Researcher: The target is CheW, a chemotaxis protein from Spirochaetota, and the starting design is a 92-residue minibinder.

Target sequence: MSTDAENQYVAFKLGNEEYGVKILSVQEIYSLPVLTRIPNTPPFIKGVINLRGDVIPIIDLRTKFNMEHQETGKNSVIIVAKTGAEEKNLKTIGMVVDTVSDVLTFSRDNIQDMPEFSSGINTRYIEKMGKIGDRLVILLNLEKLLSLEELTQIDSISRK

Starting binder: MSPQEYIKKLRELALEFFDKKDPKEIYKKAQELMEELTKEAIKKLAESDNPEEALKELSSLLNRAGIYLEFIASFFPNGKPGAHRHWRRRNQ

The two are predicted to dock like this:
Amino acid sequence: MSTDAENQYVAFKLGNEEYGVKILSVQEIYSLPVLTRIPNTPPFIKGVINLRGDVIPIIDLRTKFNMEHQETGKNSVIIVAKTGAEEKNLKTIGMVVDTVSDVLTFSRDNIQDMPEFSSGINTRYIEKMGKIGDRLVILLNLEKLLSLEELTQIDSISRK
Amino acid sequence: MSPQEYIKKLRELALEFFDKKDPKEIYKKAQELMEELTKEAIKKLAESDNPEEALKELSSLLNRAGIYLEFIASFFPNGKPGAHRHWRRRNQ
Repeated sequence: MSTDAENQYVAFKLGNEEYGVKILSVQEIYSLPVLTRIPNTPPFIKGVINLRGDVIPIIDLRTKFNMEHQETGKNSVIIVAKTGAEEKNLKTIGMVVDTVSDVLTFSRDNIQDMPEFSSGINTRYIEKMGKIGDRLVILLNLEKLLSLEELTQIDSISRK
Repeated sequence: MSPQEYIKKLRELALEFFDKKDPKEIYKKAQELMEELTKEAIKKLAESDNPEEALKELSSLLNRAGIYLEFIASFFPNGKPGAHRHWRRRNQ
């Protein structure tokens, strides 16, 4: 396996925890504007933005991961990324995060798969764990971040 | 110890795992920390004036802590009588 963009991740924080998504899935990164809530949307939908004519749903990752509720800070960031299993069915979403750290590449000795379990701990959306120095980074599986039901809900909001 | 400190310690144990330290000792320590956190969570829930809000907060903390424990546990593929195999029954 090469060390090309396939193995690079955009690292970001939610509270004291650090996460990453594959850089190839990331389209853009924005400073978070003030969002207007959309009535009658699921709790994990923070709102929407208009990105060059496209309505992009913005997801509250804290709610999605069962994390403590925390008010979005003035310096919060939106990561716009594609999610889904097939190129034909990819969806564009925004993910609100506390801050973006950097772009990371992990050596083979510092990255390991996170197996799927049927326990009460949902790890389906986690692909790997990575280590850089004293930082432990939870590497997300964007293909499994949203269920088919949730993707359908996202489609109805974005109309795309 | 605060719930966040338990999670920090579990994260540190997961990092030690990458350093090829004694995996059985690390797992034992992680289990002890998770047990202590669970006891603290139950105590906080029982003492709370707003149990619905407390349950959401503590469930979030327990899930986050559990990710590190499950990661450490993944290095024992055979014969780990797994919380993951029996988690559903323990929650009932």

Where is the site?

Modeller: It spans target strands bearing E17, Q112, M129, K131 and L136, and loops around M67 and from M114 to I126. Binder helices 1 and 3 lie against it. All structures and outcomes here are computational predictions, and no binding has been measured.

Researcher: Each round mutates the template, the best binder so far. What does S60->G/E70->I do?

Modeller: The design is predicted to bind much more tightly and becomes the template. On helix 3, G60 gives up hydrogen bonds to the backbone of target N66 and M67. I70 keeps the glutamate's contacts with target F117 and I121 and adds M114 and T123. A hydrophobic side chain plausibly suits this greasy loop better than a charge, though neither mutation is tested alone.

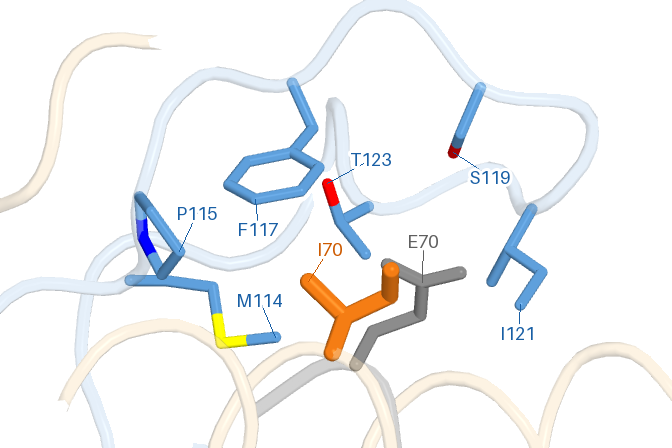
E70->I beside target M114, F117, I121 and T123, with the old side chain gray, the new one orange and target residues blue. Throughout, dashed lines are the polar contacts of just the one model drawn; the discussion ignores those that don't recur across predictions.

Researcher: And F18->N/F71->W?

Modeller: The predicted effect is negative. F18, on helix 1, lies across target N110 to Q112, M129 to K131, and L136, whereas asparagine only grazes K131. W71, on helix 3, trades target Q112 and M114 for L136. The lost packing is a likely cost.

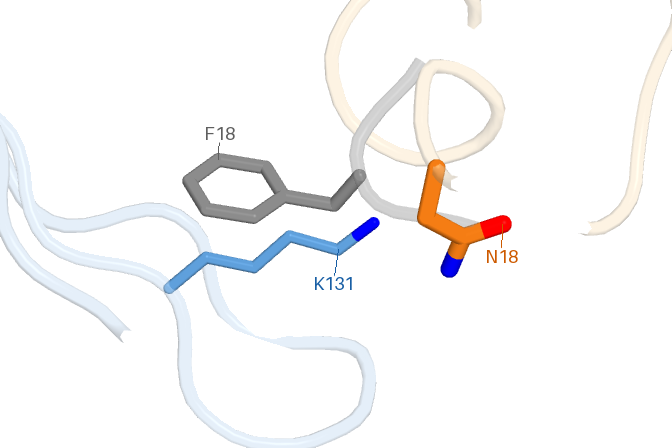
F18->N near target K131, with the old binder laid onto the new pose.

Researcher: What about F71->K/R89->K?

Modeller: This is predicted to bind much more weakly. K71 keeps the ring's neighbours and hydrogen-bonds to target Q112 and the D113 backbone, but it puts a charge against M114 and M129, which probably prefer a nonpolar partner. Position 89, on helix 4, makes no lasting contact either way.

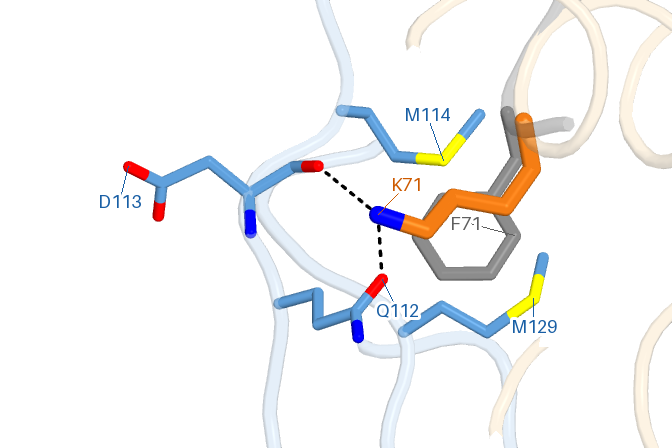
F71->K among target Q112, D113, M114 and M129.

Researcher: How does Y68->W/F71->M fare?

Modeller: The predicted effect is strongly negative. On helix 3, tryptophan keeps Y68's hydrophobic contacts but loses its hydrogen bond to target E17. Of F71's three target partners, M71 retains only M129. The pose shifts too, suggesting that shape matters as well as greasiness.

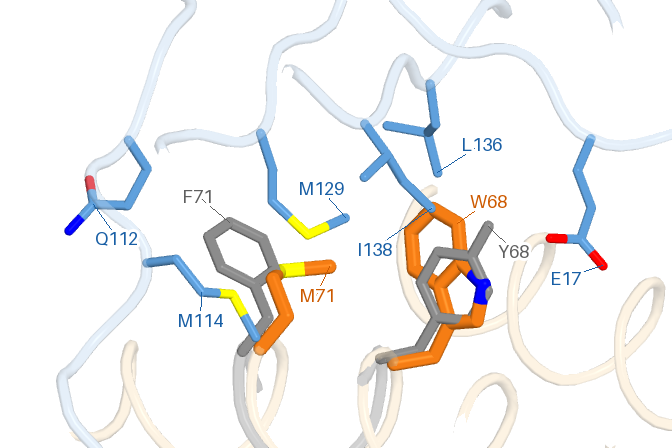
Y68->W/F71->M with target E17, Q112, M114, M129, L136 and I138.

Researcher: Next is A14->V/F18->Q.

Modeller: It is predicted to bind more weakly. V14, on helix 1, rests more fully on target L136 than alanine does, but Q18 replaces the ring's broad packing with a hydrogen bond to target K131, apparently a poor exchange. The binder also moves on the site.

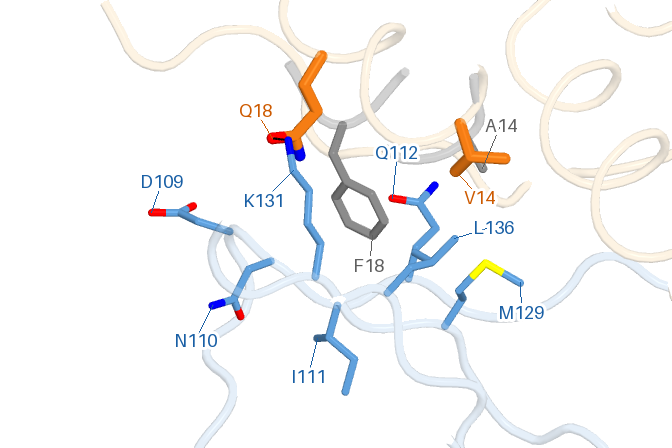
A14->V/F18->Q near target N110, Q112, M129, K131 and L136.

Researcher: What happens with F75->Y/P77->E?

Modeller: The predicted effect is positive, and both mutations enter the template. Position 75 has no lasting target contact before or after. Nor does P77, further along helix 3, but E77 lies against target P115 and F117 and hydrogen-bonds to the E116 backbone. Binder A73 also meets F117. This added grip on the loop may explain the gain.

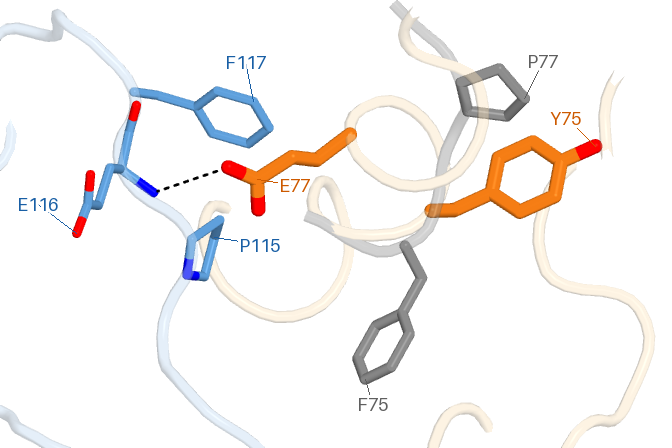
F75->Y/P77->E near target P115, E116 and F117, with the old binder laid onto the new pose.

Researcher: And N63->L/S74->F, both on helix 3?

Modeller: The pair is predicted to bind far more weakly. N63 sits against target I121 and N122 and hydrogen-bonds to the N122 backbone. Leucine cannot make that bond and only skims the loop. F74 contacts target P115 just as serine does, so its bulk finds no new partner.

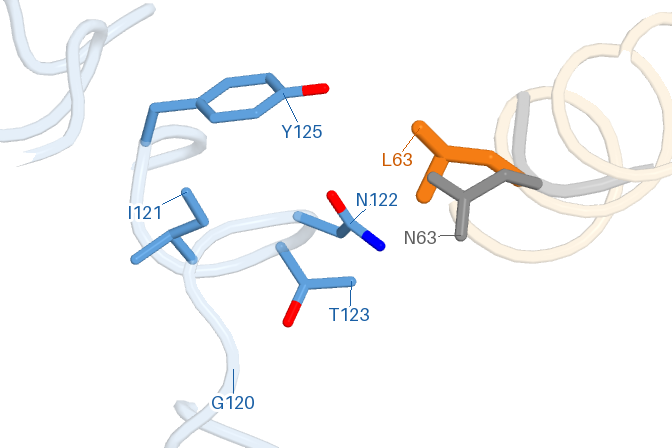
N63->L beside target I121, N122, T123 and Y125.

Researcher: What about I42->E/N63->L?

Modeller: The predicted effect is negative. Position 42, on helix 2, stays off the interface, while L63 again loses the bond to target N122. The shared loss suggests the amide is useful, though I42->E could affect the binder's fold.

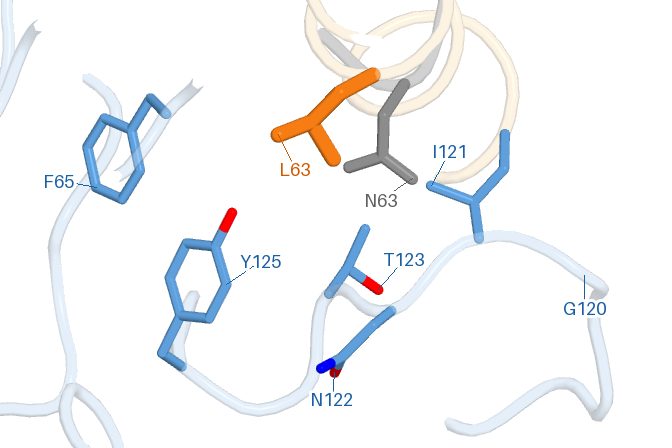
N63->L with target F65, I121, N122, T123 and Y125.

Researcher: How about R11->K/S74->F?

Modeller: That is predicted to bind much more weakly. On helix 1, lysine still touches target L136 but exchanges R11's salt bridge with E17 for a hydrogen bond to the N16 backbone. Binder Y68 loses E17 too. F74 again reaches only target P115, and may be too large there.

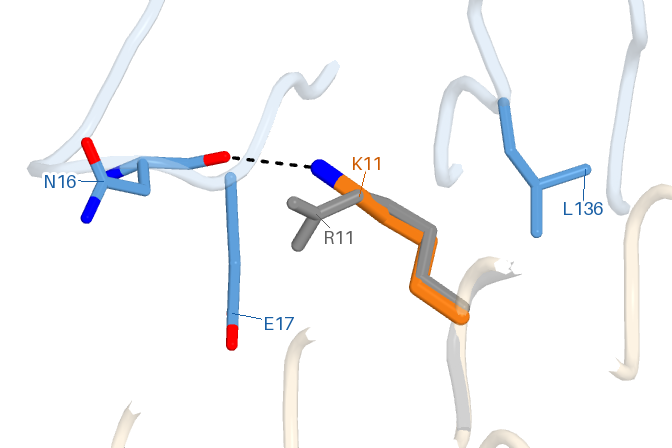
R11->K near target N16, E17 and L136.

Researcher: What does R64->N/F71->N do?

Modeller: Its predicted effect is strongly negative. R64, on helix 3, hydrogen-bonds to the target F65 backbone and leans on M67, while the shorter asparagine hardly reaches the surface. N71 hydrogen-bonds to target Q112, but a small amide probably covers M114 and M129 less well than a ring.

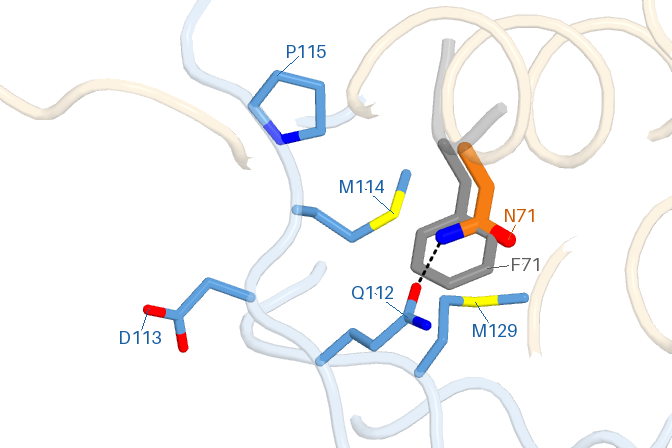
F71->N among target Q112, M114, P115 and M129.

Researcher: And Y68->L/E77->H?

Modeller: The design is predicted to bind more weakly. L68 loses target E17 and only brushes M129 and L136. H77 keeps target F117 but lets go of P115 and the E116 backbone. Either loss could contribute.

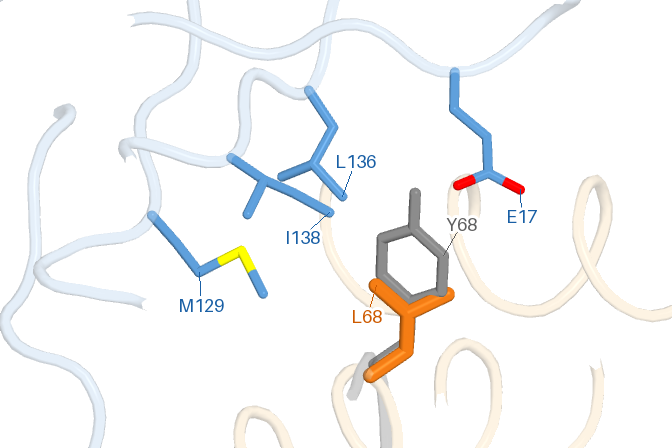
Y68->L with target E17, M129, L136 and I138.

Researcher: Next is K20->D/G66->F.

Modeller: The predicted effect is negative by a wide margin. In a binder loop, D20 drops lysine's faint contact with target Q112. On helix 3, F66 presses on target I121, which glycine scarcely touches, and binder N63 loses I121 and N122. The ring may crowd the loop away.

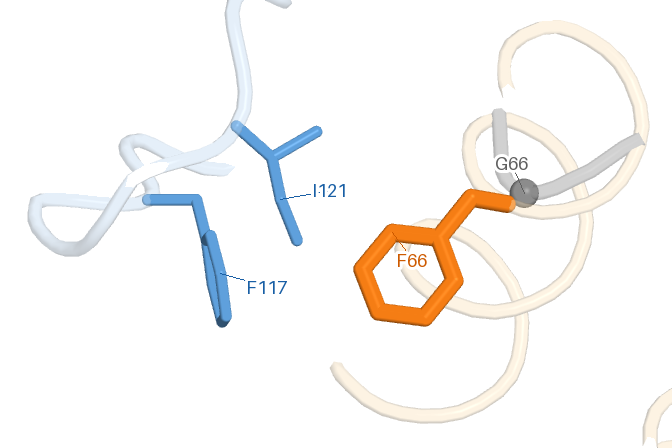
G66->F beside target F117 and I121.

Researcher: What about I70->Q/E77->Q?

Modeller: It is predicted to bind more weakly. Q70 hydrogen-bonds to target S119, T123 and the E116 backbone, but gives up isoleucine's packing on F117 and I121. Q77 loses glutamate's backbone bond and its contact with target F117. The new polar bonds seem not to repay these losses.

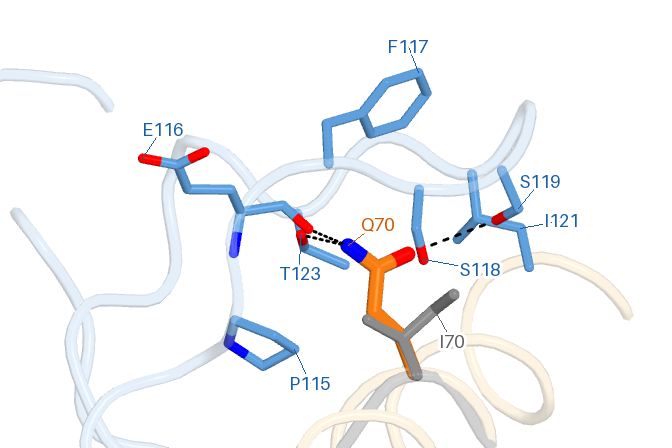
I70->Q near target E116, F117, S119, I121 and T123.

Researcher: How does A14->Y/D19->K fare?

Modeller: The predicted effect is negative. Y14 reaches well beyond alanine, to target Q112, M129 and L136, but binder F18 loses N110 and I111, perhaps through crowding. K19, on helix 1, removes the salt bridge to target K131 and brings a like charge to that region.

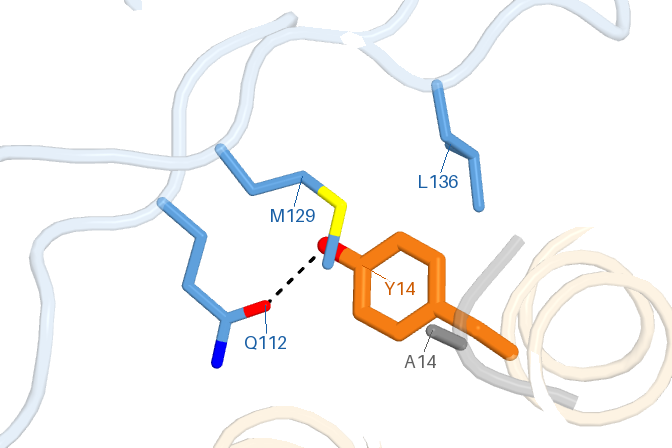
A14->Y with target Q112, M129 and L136.

Researcher: And R11->K/I70->T?

Modeller: This too is predicted to bind more weakly. K11 again lacks the salt bridge to target E17. T70 keeps most of isoleucine's partners but loses target I121, as does binder N63. Threonine may be too small and polar to hold that part of the loop.

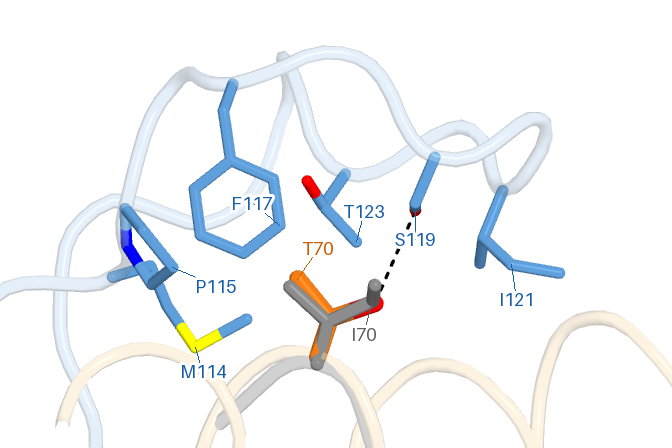
I70->T near target M114, P115, F117, I121 and T123.

Researcher: What happens with L15->Y/E57->R?

Modeller: The predicted effect is neutral, so the template stays. On helix 1, Y15 gives up leucine's contact with target L136, but gains G133 and R135, including a bond to the G133 backbone. On helix 3, E57 only grazes target N66, while arginine reaches M67 and E68 and bonds to the M67 backbone. These extra contacts bring no evident gain.

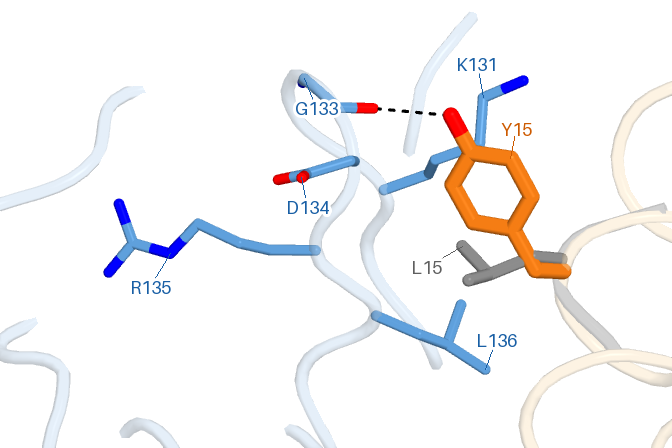
L15->Y among target K131, G133, D134, R135 and L136.

Researcher: How about Q4->L/S74->T?

Modeller: The pair is predicted to bind more weakly. Position 4, on helix 1, remains at the fringe of target E68, and T74 still meets target P115, so the direct contacts don't explain it. Elsewhere, binder R11 and Y68 lose their bonds to target E17, and binder R64 pairs with it instead.

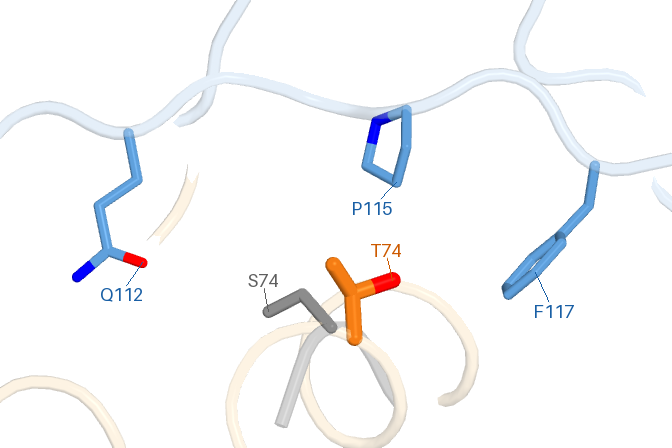
S74->T near target Q112, P115 and F117.

Researcher: And F18->L/E77->I?

Modeller: The predicted effect is strongly negative. Of the ring's target partners, L18 retains only G130 and K131. I77 still lies on target P115 and F117 but cannot hydrogen-bond to the E116 backbone. Hydrophobicity alone seems insufficient at these positions.

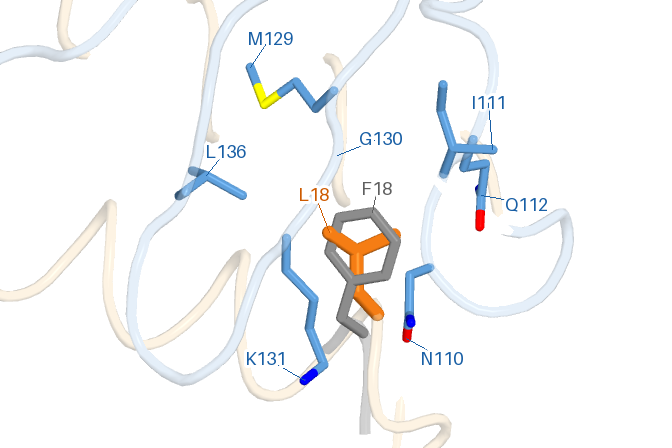
F18->L beside target N110, Q112, M129, G130, K131 and L136.

Researcher: Which design is best overall?

Modeller: The one carrying S60->G/E70->I/F75->Y/P77->E. It is predicted to bind much more tightly than the start, with a confidently modelled interface.

Final binder: MSPQEYIKKLRELALEFFDKKDPKEIYKKAQELMEELTKEAIKKLAESDNPEEALKELSGLLNRAGIYLIFIASYFENGKPGAHRHWRRRNQ

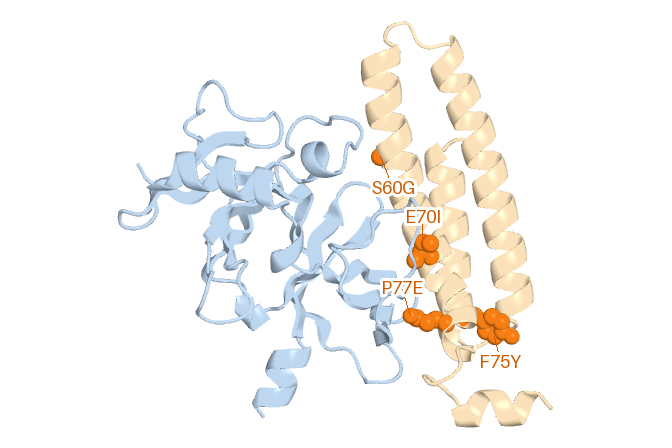
The final complex, with the target pale blue, the binder pale orange and side chains that differ from the start as orange spheres.

Researcher: What does this target want from a binder?

Modeller: Mutations come in pairs, so single-position preferences are inferences. The predictions favor phenylalanine at binder 18 and 71, covering the target strands around Q112 and M129, and tyrosine at 68, spanning E17, M129 and L136. On the target loop, they favor hydrophobic I70 against M114, F117 and I121, flanked by N63 and E77 bonding to the backbone. Binder R11 and D19 supply salt bridges to target E17 and K131, and R64 reaches the F65 backbone. Binder 15 and 57 appear more tolerant.

The predictions favor keeping binder 14, 66 and 74 small. They argue against trading ring or isoleucine packing for polar contacts, and against greasy replacements that remove hydrogen bonds to the target's backbone.